A proline in a surface loop is the most distinctive residue of the site considered here, on the ubiquinone/menaquinone biosynthesis C-methylase UbiE from Thermomonosporaceae. Its ring offers a small nonpolar surface to the binder, a nanobody of 116 residues. All structures and outcomes are computed rather than measured, each effect coming from a comparison of predicted interfaces.

Target sequence: MTAKATYTHGHHESVLSAHQWRTVENSAAYLIEHLRPGLSVLDVGCGPGTITAGFAGRVAPGRVVAADSAEAVLEEARRNTASLDNVEVAVADVHALDFADGAFDIVHAHQVLQHIGDPVHALREMRRVTRPGGLVAVREADFGTMIWYPEPPGMDAWLPVYYRVARGNGGEPDAGRRLVSWARAAGFTDVTASASAWCYATPEEREWWSESWGGRLIRSSVADHAVAGGHATREELQRIYEAWKEWAAAEDGWYSVTHGEIIARV

Starting nanobody: QVQLQESGGGLVQAGGSLRLSCVASGRISDDDFMVWFRQAPGKERKFVAAIKRTKTYYAESVKGRFTISRDNAKNTVHLQMNSLKPEDTAVYYCHSYKLSSAVDYWGKGTQVTVSS

Backbone model:
Amino acid sequence: MTAKATYTHGHHESVLSAHQWRTVENSAAYLIEHLRPGLSVLDVGCGPGTITAGFAGRVAPGRVVAADSAEAVLEEARRNTASLDNVEVAVADVHALDFADGAFDIVHAHQVLQHIGDPVHALREMRRVTRPGGLVAVREADFGTMIWYPEPPGMDAWLPVYYRVARGNGGEPDAGRRLVSWARAAGFTDVTASASAWCYATPEEREWWSESWGGRLIRSSVADHAVAGGHATREELQRIYEAWKEWAAAEDGWYSVTHGEIIARV
Amino acid sequence: QVQLQESGGGLVQAGGSLRLSCVASGRISDDDFMVWFRQAPGKERKFVAAIKRTKTYYAESVKGRFTISRDNAKNTVHLQMNSLKPEDTAVYYCHSYKLSSAVDYWGKGTQVTVSS
Repeated sequence: MTAKATYTHGHHESVLSAHQWRTVENSAAYLIEHLRPGLSVLDVGCGPGTITAGFAGRVAPGRVVAADSAEAVLEEARRNTASLDNVEVAVADVHALDFADGAFDIVHAHQVLQHIGDPVHALREMRRVTRPGGLVAVREADFGTMIWYPEPPGMDAWLPVYYRVARGNGGEPDAGRRLVSWARAAGFTDVTASASAWCYATPEEREWWSESWGGRLIRSSVADHAVAGGHATREELQRIYEAWKEWAAAEDGWYSVTHGEIIARV
Repeated sequence: QVQLQESGGGLVQAGGSLRLSCVASGRISDDDFMVWFRQAPGKERKFVAAIKRTKTYYAESVKGRFTISRDNAKNTVHLQMNSLKPEDTAVYYCHSYKLSSAVDYWGKGTQVTVSS
């Protein structure tokens, strides 16, 4: 289900799952009506492959390639797609995709362009490997839309820290609002835009989300970059994490983040 | 490199049967998907049936009427089409791809016409 499922404590319920985190339903709903049997899909920046698996089921027996630049992530993607007959896992760099022109019916990316320094070039590569008349589908977060309640003192400091780290590394946390502009710069003229939000409110969702971000600030490379770059001290990051925990423990806690979405026709 | 050639198309009355064949010029593996698509004039090409190893796949519109099978010794895939309807009229294409490759192959198609 989700990584570290022991923290999410399932909510297995209903069907998925449980899994709370990234599925076609919660991360690629805008694309579902275009997924038909026999179509081929490239999923760039596939992560652990959970969205990829949903594509594979909807387009089977069409080919799905799950691609990412990070070897460690691909090991997890292989495990999560091992039972699927139509999925291949591959190493790929979105700036230079090693696929033929027009090789895929649909090329998809979720939370990829926000992390890279040249998203327009990446979109040109995605366009190149998509067949004429095919679709490039991209969904990116927009951190400037993040809102939450209640607001424990000190929690709001996490965003300025993240912005400085992300932009210092060449990323753009407000990518969602920029997708149409980036697609036009990449040469697309037939672009449909939409937006959707992730929302975290149940106790299990709040705990998971708090560990995803609050925990990230003290235990990941984001923490290391923030300290090395002079954007925060370890003590400040720890205080921010404590504020996240306070938010997660609030019975009336609620958090949302909007994502921008495009379907661009080649 | 690999060439696919379809045969077995023709004119048939509604309710009748046809058997399509697709012969590959190169060896195909059990791990290769072999797929039938069809395309009516002016319409998009649509998935019909596929086979990989012993696992088969069918479009909802043909389930229970069409059966795909593979004869590896002859490098051939068959599509048995029973209970044919006028809506099944189309050019039928054979298609193959390998998961570990960026290359896929298409046949030139065979016409199936189902008269009412």

Residues are numbered sequentially along each chain, not by an antibody convention. The proline is target P61. In the starting model it is surrounded by binder F33 in CDR1, F47 in the framework, A50 and Y57 in CDR2, and Y97 in CDR3. CDR2 also makes polar contacts with target D85, while CDR3 reaches target R63 and the stretch from N86 to E88. Each candidate is built on and compared with the reference, the best design so far. All mutations are in the binder.

## Candidate 1: F33W/S100K

With F33W/S100K, predicted affinity falls. In the reference, F33 rests against target P61, D85 and N86, and S100 in CDR3 only grazes target E88. The candidate cannot be placed reliably, so its contacts are unknown. Tryptophan may be too bulky beside the proline, but the lysine could also be responsible. Neither mutation is kept.

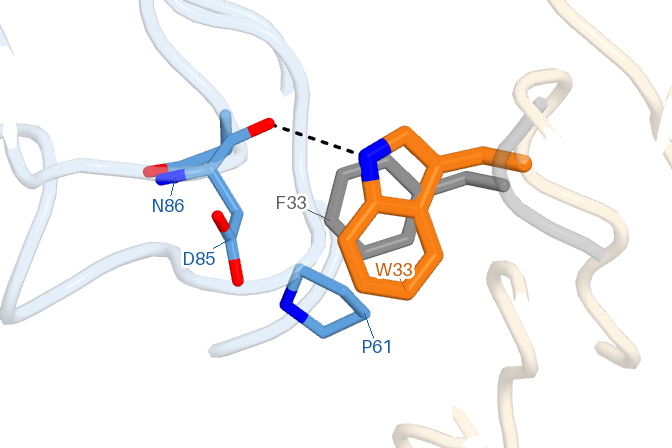
F33W beside target P61, D85 and N86, with the old side chain in gray, the new one in orange and target residues in blue. The close-ups each come from a single predicted structure, whose polar contacts are dashed; the text counts only contacts that most of the models share.

## Candidate 2: F33Y/Y97W

F33Y/Y97W lowers predicted affinity sharply. Binder Y97 normally lies against target R63 and hydrogen-bonds to the backbone of P61 and R63. Again no trustworthy binding geometry emerges. Both mutations enlarge side chains next to the same target loop, so crowding is plausible. The starting design remains the reference.

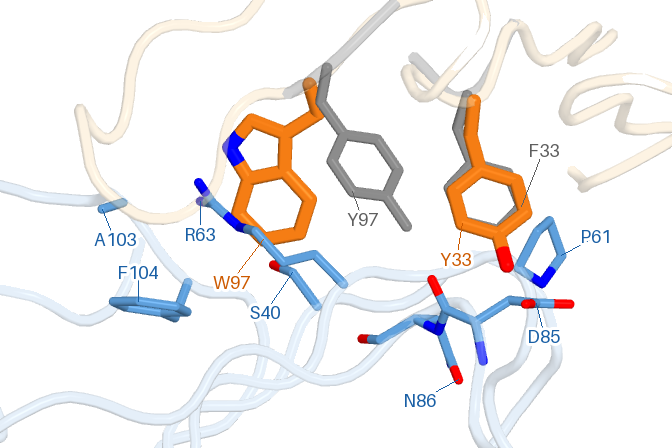
F33Y/Y97W laid onto the earlier design's pose, with target residues including P61, R63, D85 and N86.

## Candidate 3: S101R

Predicted affinity rises with S101R. The backbone of this CDR3 serine forms a hydrogen bond with target R63, whereas the arginine loses that bond and merely brushes target E88. A positive charge near a glutamate could help, but no salt bridge appears, and the contacts do not explain the gain. S101R is carried forward.

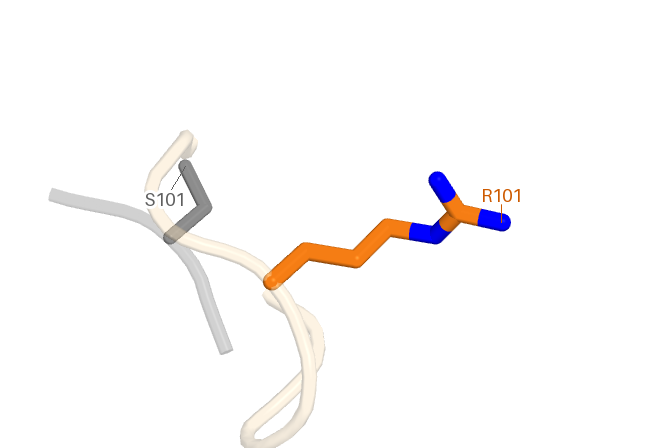
S101R, with no target residue close enough to be drawn.

## Candidate 4: F33M/R101K

F33M/R101K brings a large rise in predicted affinity. Where phenylalanine touches target P61, D85 and N86, methionine touches P61 alone, and binder Y97 gains a contact with target G62. K101 stays as marginal to E88 as the arginine. A flexible, nonpolar side chain may fit the proline better and let Y97 settle against the loop, although the two mutations cannot be credited separately. Both enter the reference.

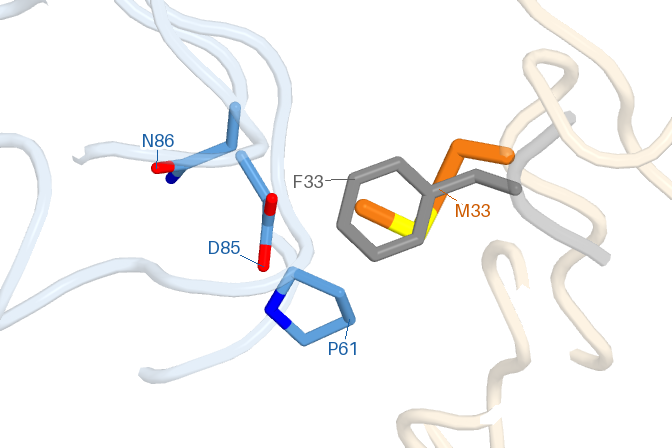
F33M with target P61, D85 and N86.

## Candidate 5: Y97K/L99F

Under Y97K/L99F, predicted affinity drops steeply. In the reference these CDR3 residues cover adjoining patches: Y97 bonds to the backbone of target P61 and lies over G62 and R63, while L99 sits against N86, V87 and E88. The candidate's placement is too uncertain to read. Lysine would bring a positive charge close to target R63, and phenylalanine may not fit the leucine's space. The pair is discarded.

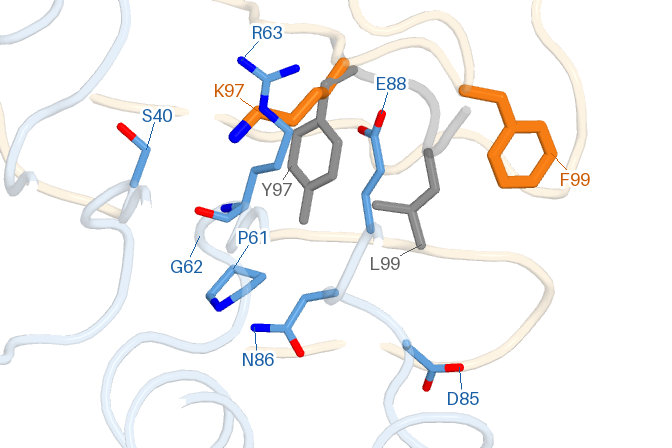
Y97K/L99F laid onto the earlier design's pose, with target residues including P61, G62, R63, N86 and E88.

## Candidate 6: Y97W

Y97W alone causes a large fall in predicted affinity. Tryptophan still meets target R63 and now reaches N86, but the hydrogen bond to P61 and the contact with G62 disappear. An aromatic ring is apparently not enough, and the shape and hydroxyl of tyrosine probably suit this loop better. Y97 stays.

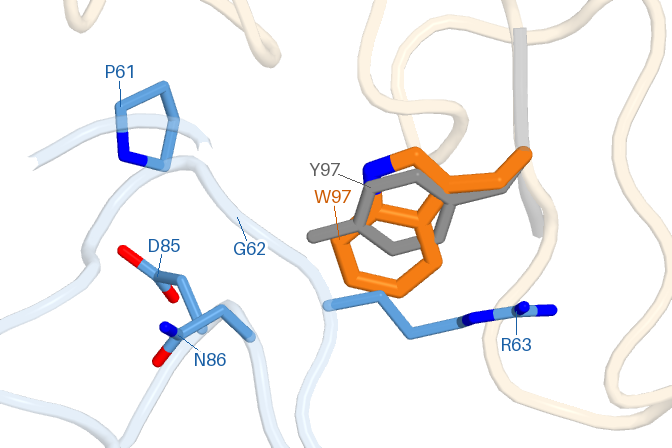
Y97W with target P61, G62, R63, D85 and N86.

## Candidate 7: L99I

Predicted affinity falls with L99I. Isoleucine contacts the same target residues as leucine, N86, V87 and E88, so the contacts offer no explanation. Branching closer to the backbone may alter the fit or constrain CDR3. The reference keeps its leucine.

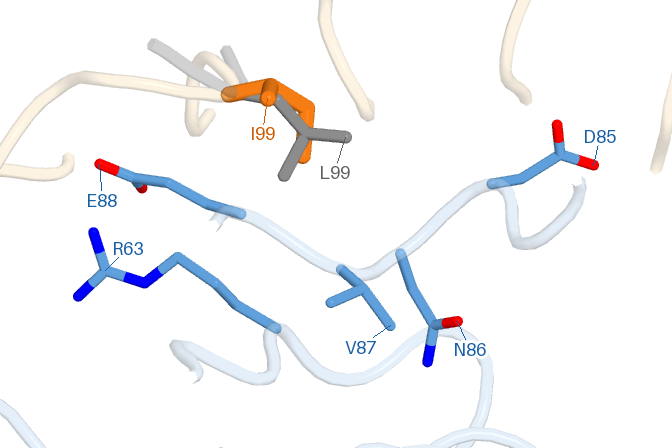
L99I with target R63 and the stretch from D85 to E88.

## Candidate 8: Y97Q

For Y97Q, predicted affinity is far below that of the reference. Glutamine only skims target P61, G62 and R63, without the hydrogen bond, and binder L99 loses contact with target V87. New salt bridges join binder K101 to target D98 and binder D104 to target R63, yet they evidently do not make up for the loss. The loop seems to need a ring against it as well as a polar group, and the mutation is dropped.

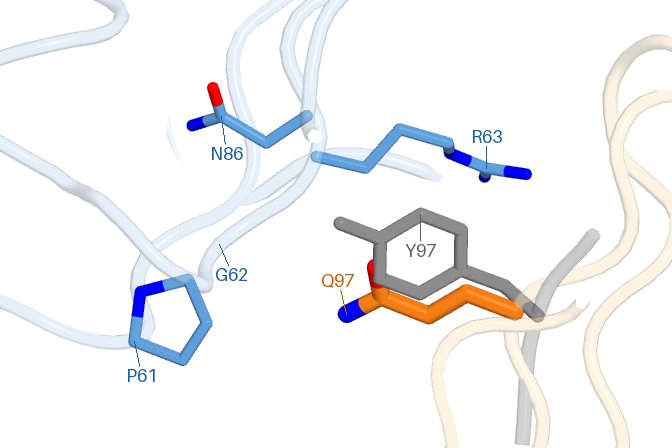
Y97Q with target P61, G62, R63 and N86.

## Candidate 9: R53I/Y97F

R53I/Y97F reduces predicted affinity greatly. In the reference, R53 in CDR2 forms a salt bridge with target D85, while isoleucine makes no lasting contact. F97, lacking the hydroxyl, retains target R63 but loses G62 and the bond to P61. This fits a role for the tyrosine hydroxyl, although the lost salt bridge may contribute as well. The reference is unchanged.

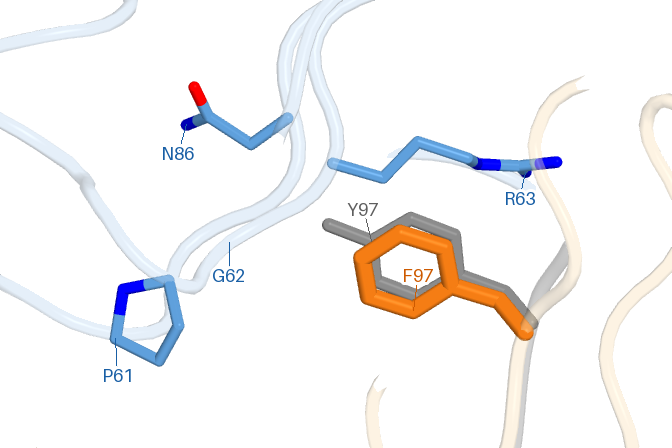
Y97F with target P61, G62, R63 and N86.

## Candidate 10: S100Y/K101H

S100Y/K101H raises predicted affinity. Both old CDR3 residues have only a glancing contact with target E88. Y100 lies along the strand residues E88 and V89, bonding through its own backbone to E88 and through its side chain to the backbone of V89. H101 restores the backbone hydrogen bond to target R63 seen in the starting design. The pair probably helps by anchoring CDR3 along the strand, and this candidate becomes the reference.

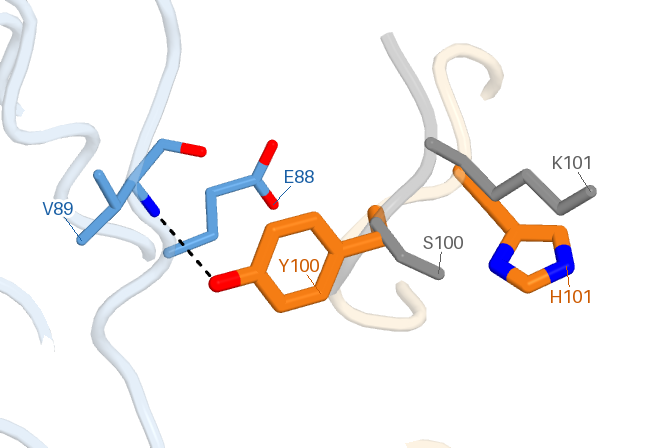
S100Y/K101H with target E88 and V89.

## Candidate 11: K52R/Y100S

A large fall in predicted affinity follows K52R/Y100S. In CDR2, arginine keeps the lysine's hydrogen bond to the backbone of target D85 and adds close contact and a salt bridge with that residue. Serine, however, gives up the tyrosine's hold on the strand and scarcely reaches E88. Binder L99 also loses target E88, and H101 its bond to R63. Loosening of CDR3 is the likelier cause, though the arginine's own effect is unknown. Neither mutation is retained.

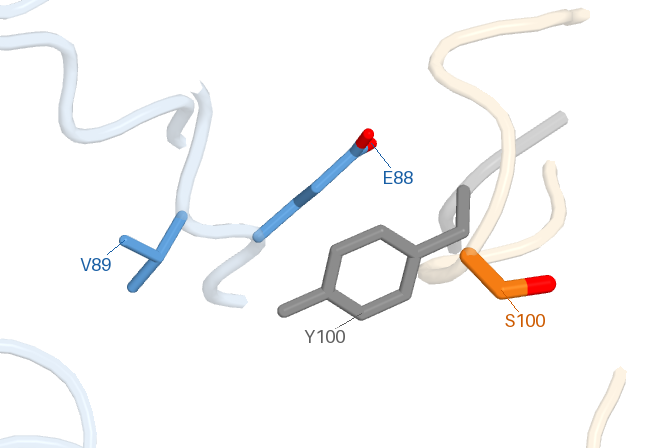
Y100S with target E88 and V89.

## Candidate 12: Y57L/Y100A

Predicted affinity falls markedly with Y57L/Y100A. In CDR2, leucine preserves the tyrosine's contacts with target A60 and P61, but A100 keeps only a faint contact with E88. Binder H101 loses its bond to R63 and binder F47 leaves target G38, while binder A102 picks up target F99. The interface appears to shift, perhaps because alanine cannot hold the strand, though Y57L may share the blame. Both tyrosines stay.

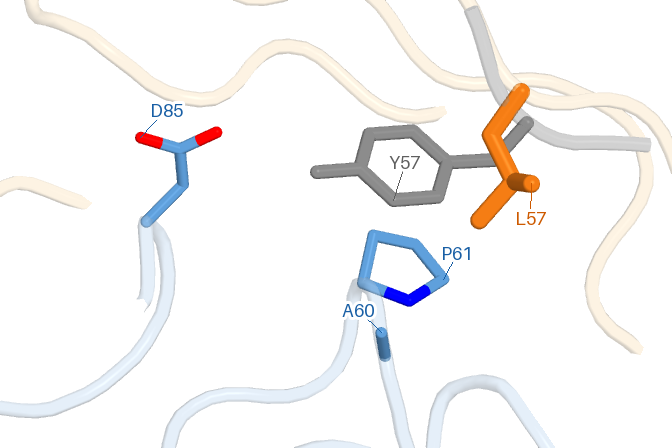
Y57L with target A60, P61 and D85.

## Candidate 13: M33F/Y100S

M33F/Y100S leaves predicted affinity much lower. Phenylalanine regains target D85 and N86 alongside P61, but binder Y97 loses G62, reversing the change seen in candidate 4. S100 has no persistent contact, and H101 again loses its bond to R63. That bond vanishes whenever Y100 is replaced, suggesting that the tyrosine positions its neighbor. The cost cannot be divided between the mutations, and both are set aside.

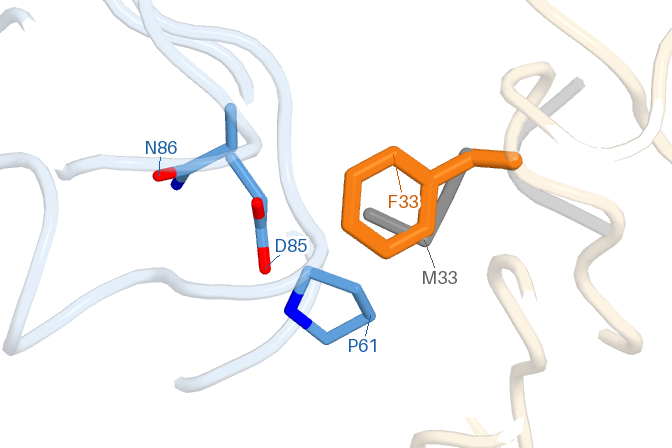
M33F with target P61, D85 and N86.

## Candidate 14: K52M

With K52M, predicted affinity declines sharply. Methionine is similar in length to lysine but has neither its charge nor the amine that bonds to the backbone of target D85. No dependable arrangement of the complex is found, so the need for a donor here remains an inference. K52 is kept.

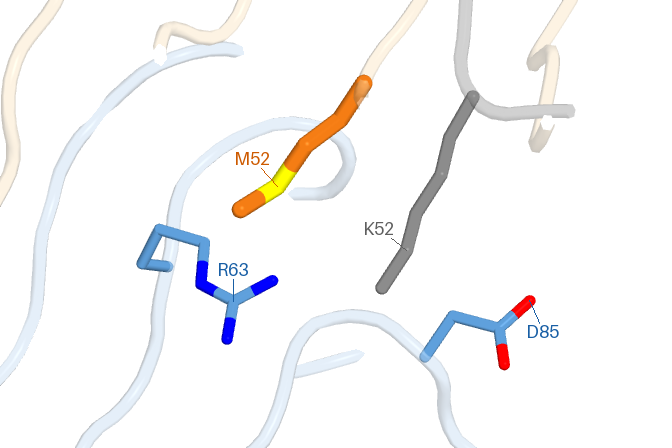
K52M with target R63 and D85.

## What the site asks of a binder

The best design is candidate 10, which carries F33M/S100Y/S101H relative to the start. Its predicted affinity is far higher than the starting design's, and its interface is modelled with confidence.

Final nanobody: QVQLQESGGGLVQAGGSLRLSCVASGRISDDDMMVWFRQAPGKERKFVAAIKRTKTYYAESVKGRFTISRDNAKNTVHLQMNSLKPEDTAVYYCHSYKLYHAVDYWGKGTQVTVSS

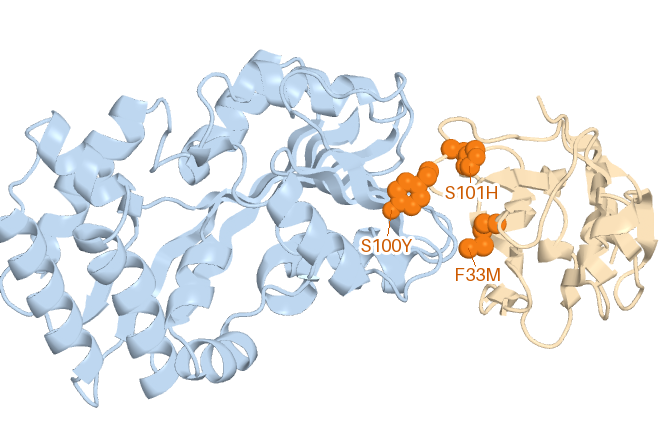
The final complex, with the target in pale blue, the binder in pale orange and side chains that differ from the start as orange spheres.

The predictions favor a nonpolar enclosure for target P61, formed by binder M33, V35, F47, A50 and Y57. Methionine is preferred to aromatic residues at 33, although that position is never varied alone. In the framework, F37 and F47 cover target G38, and E44 pairs with target R131, but none of these is tested.

The clearest preferences lie in CDR3. Position 97 favors tyrosine, which both covers target G62 and R63 and bonds to the backbone of P61. Position 99 favors leucine over isoleucine against target N86 to E88. Tyrosine at 100 engages the strand at E88 and V89, and histidine accompanies it at 101, bonding to R63 through its backbone. Near target D85, the predictions favor keeping a positively charged donor at 52, with K55 supplying a salt bridge.

The changes to avoid are replacing Y97, putting a nonpolar residue at 52 and, on evidence from paired mutations, shrinking Y100. Added salt bridges do not rescue predicted affinity in the candidates that lose their close fit to the proline loop or the adjoining strand.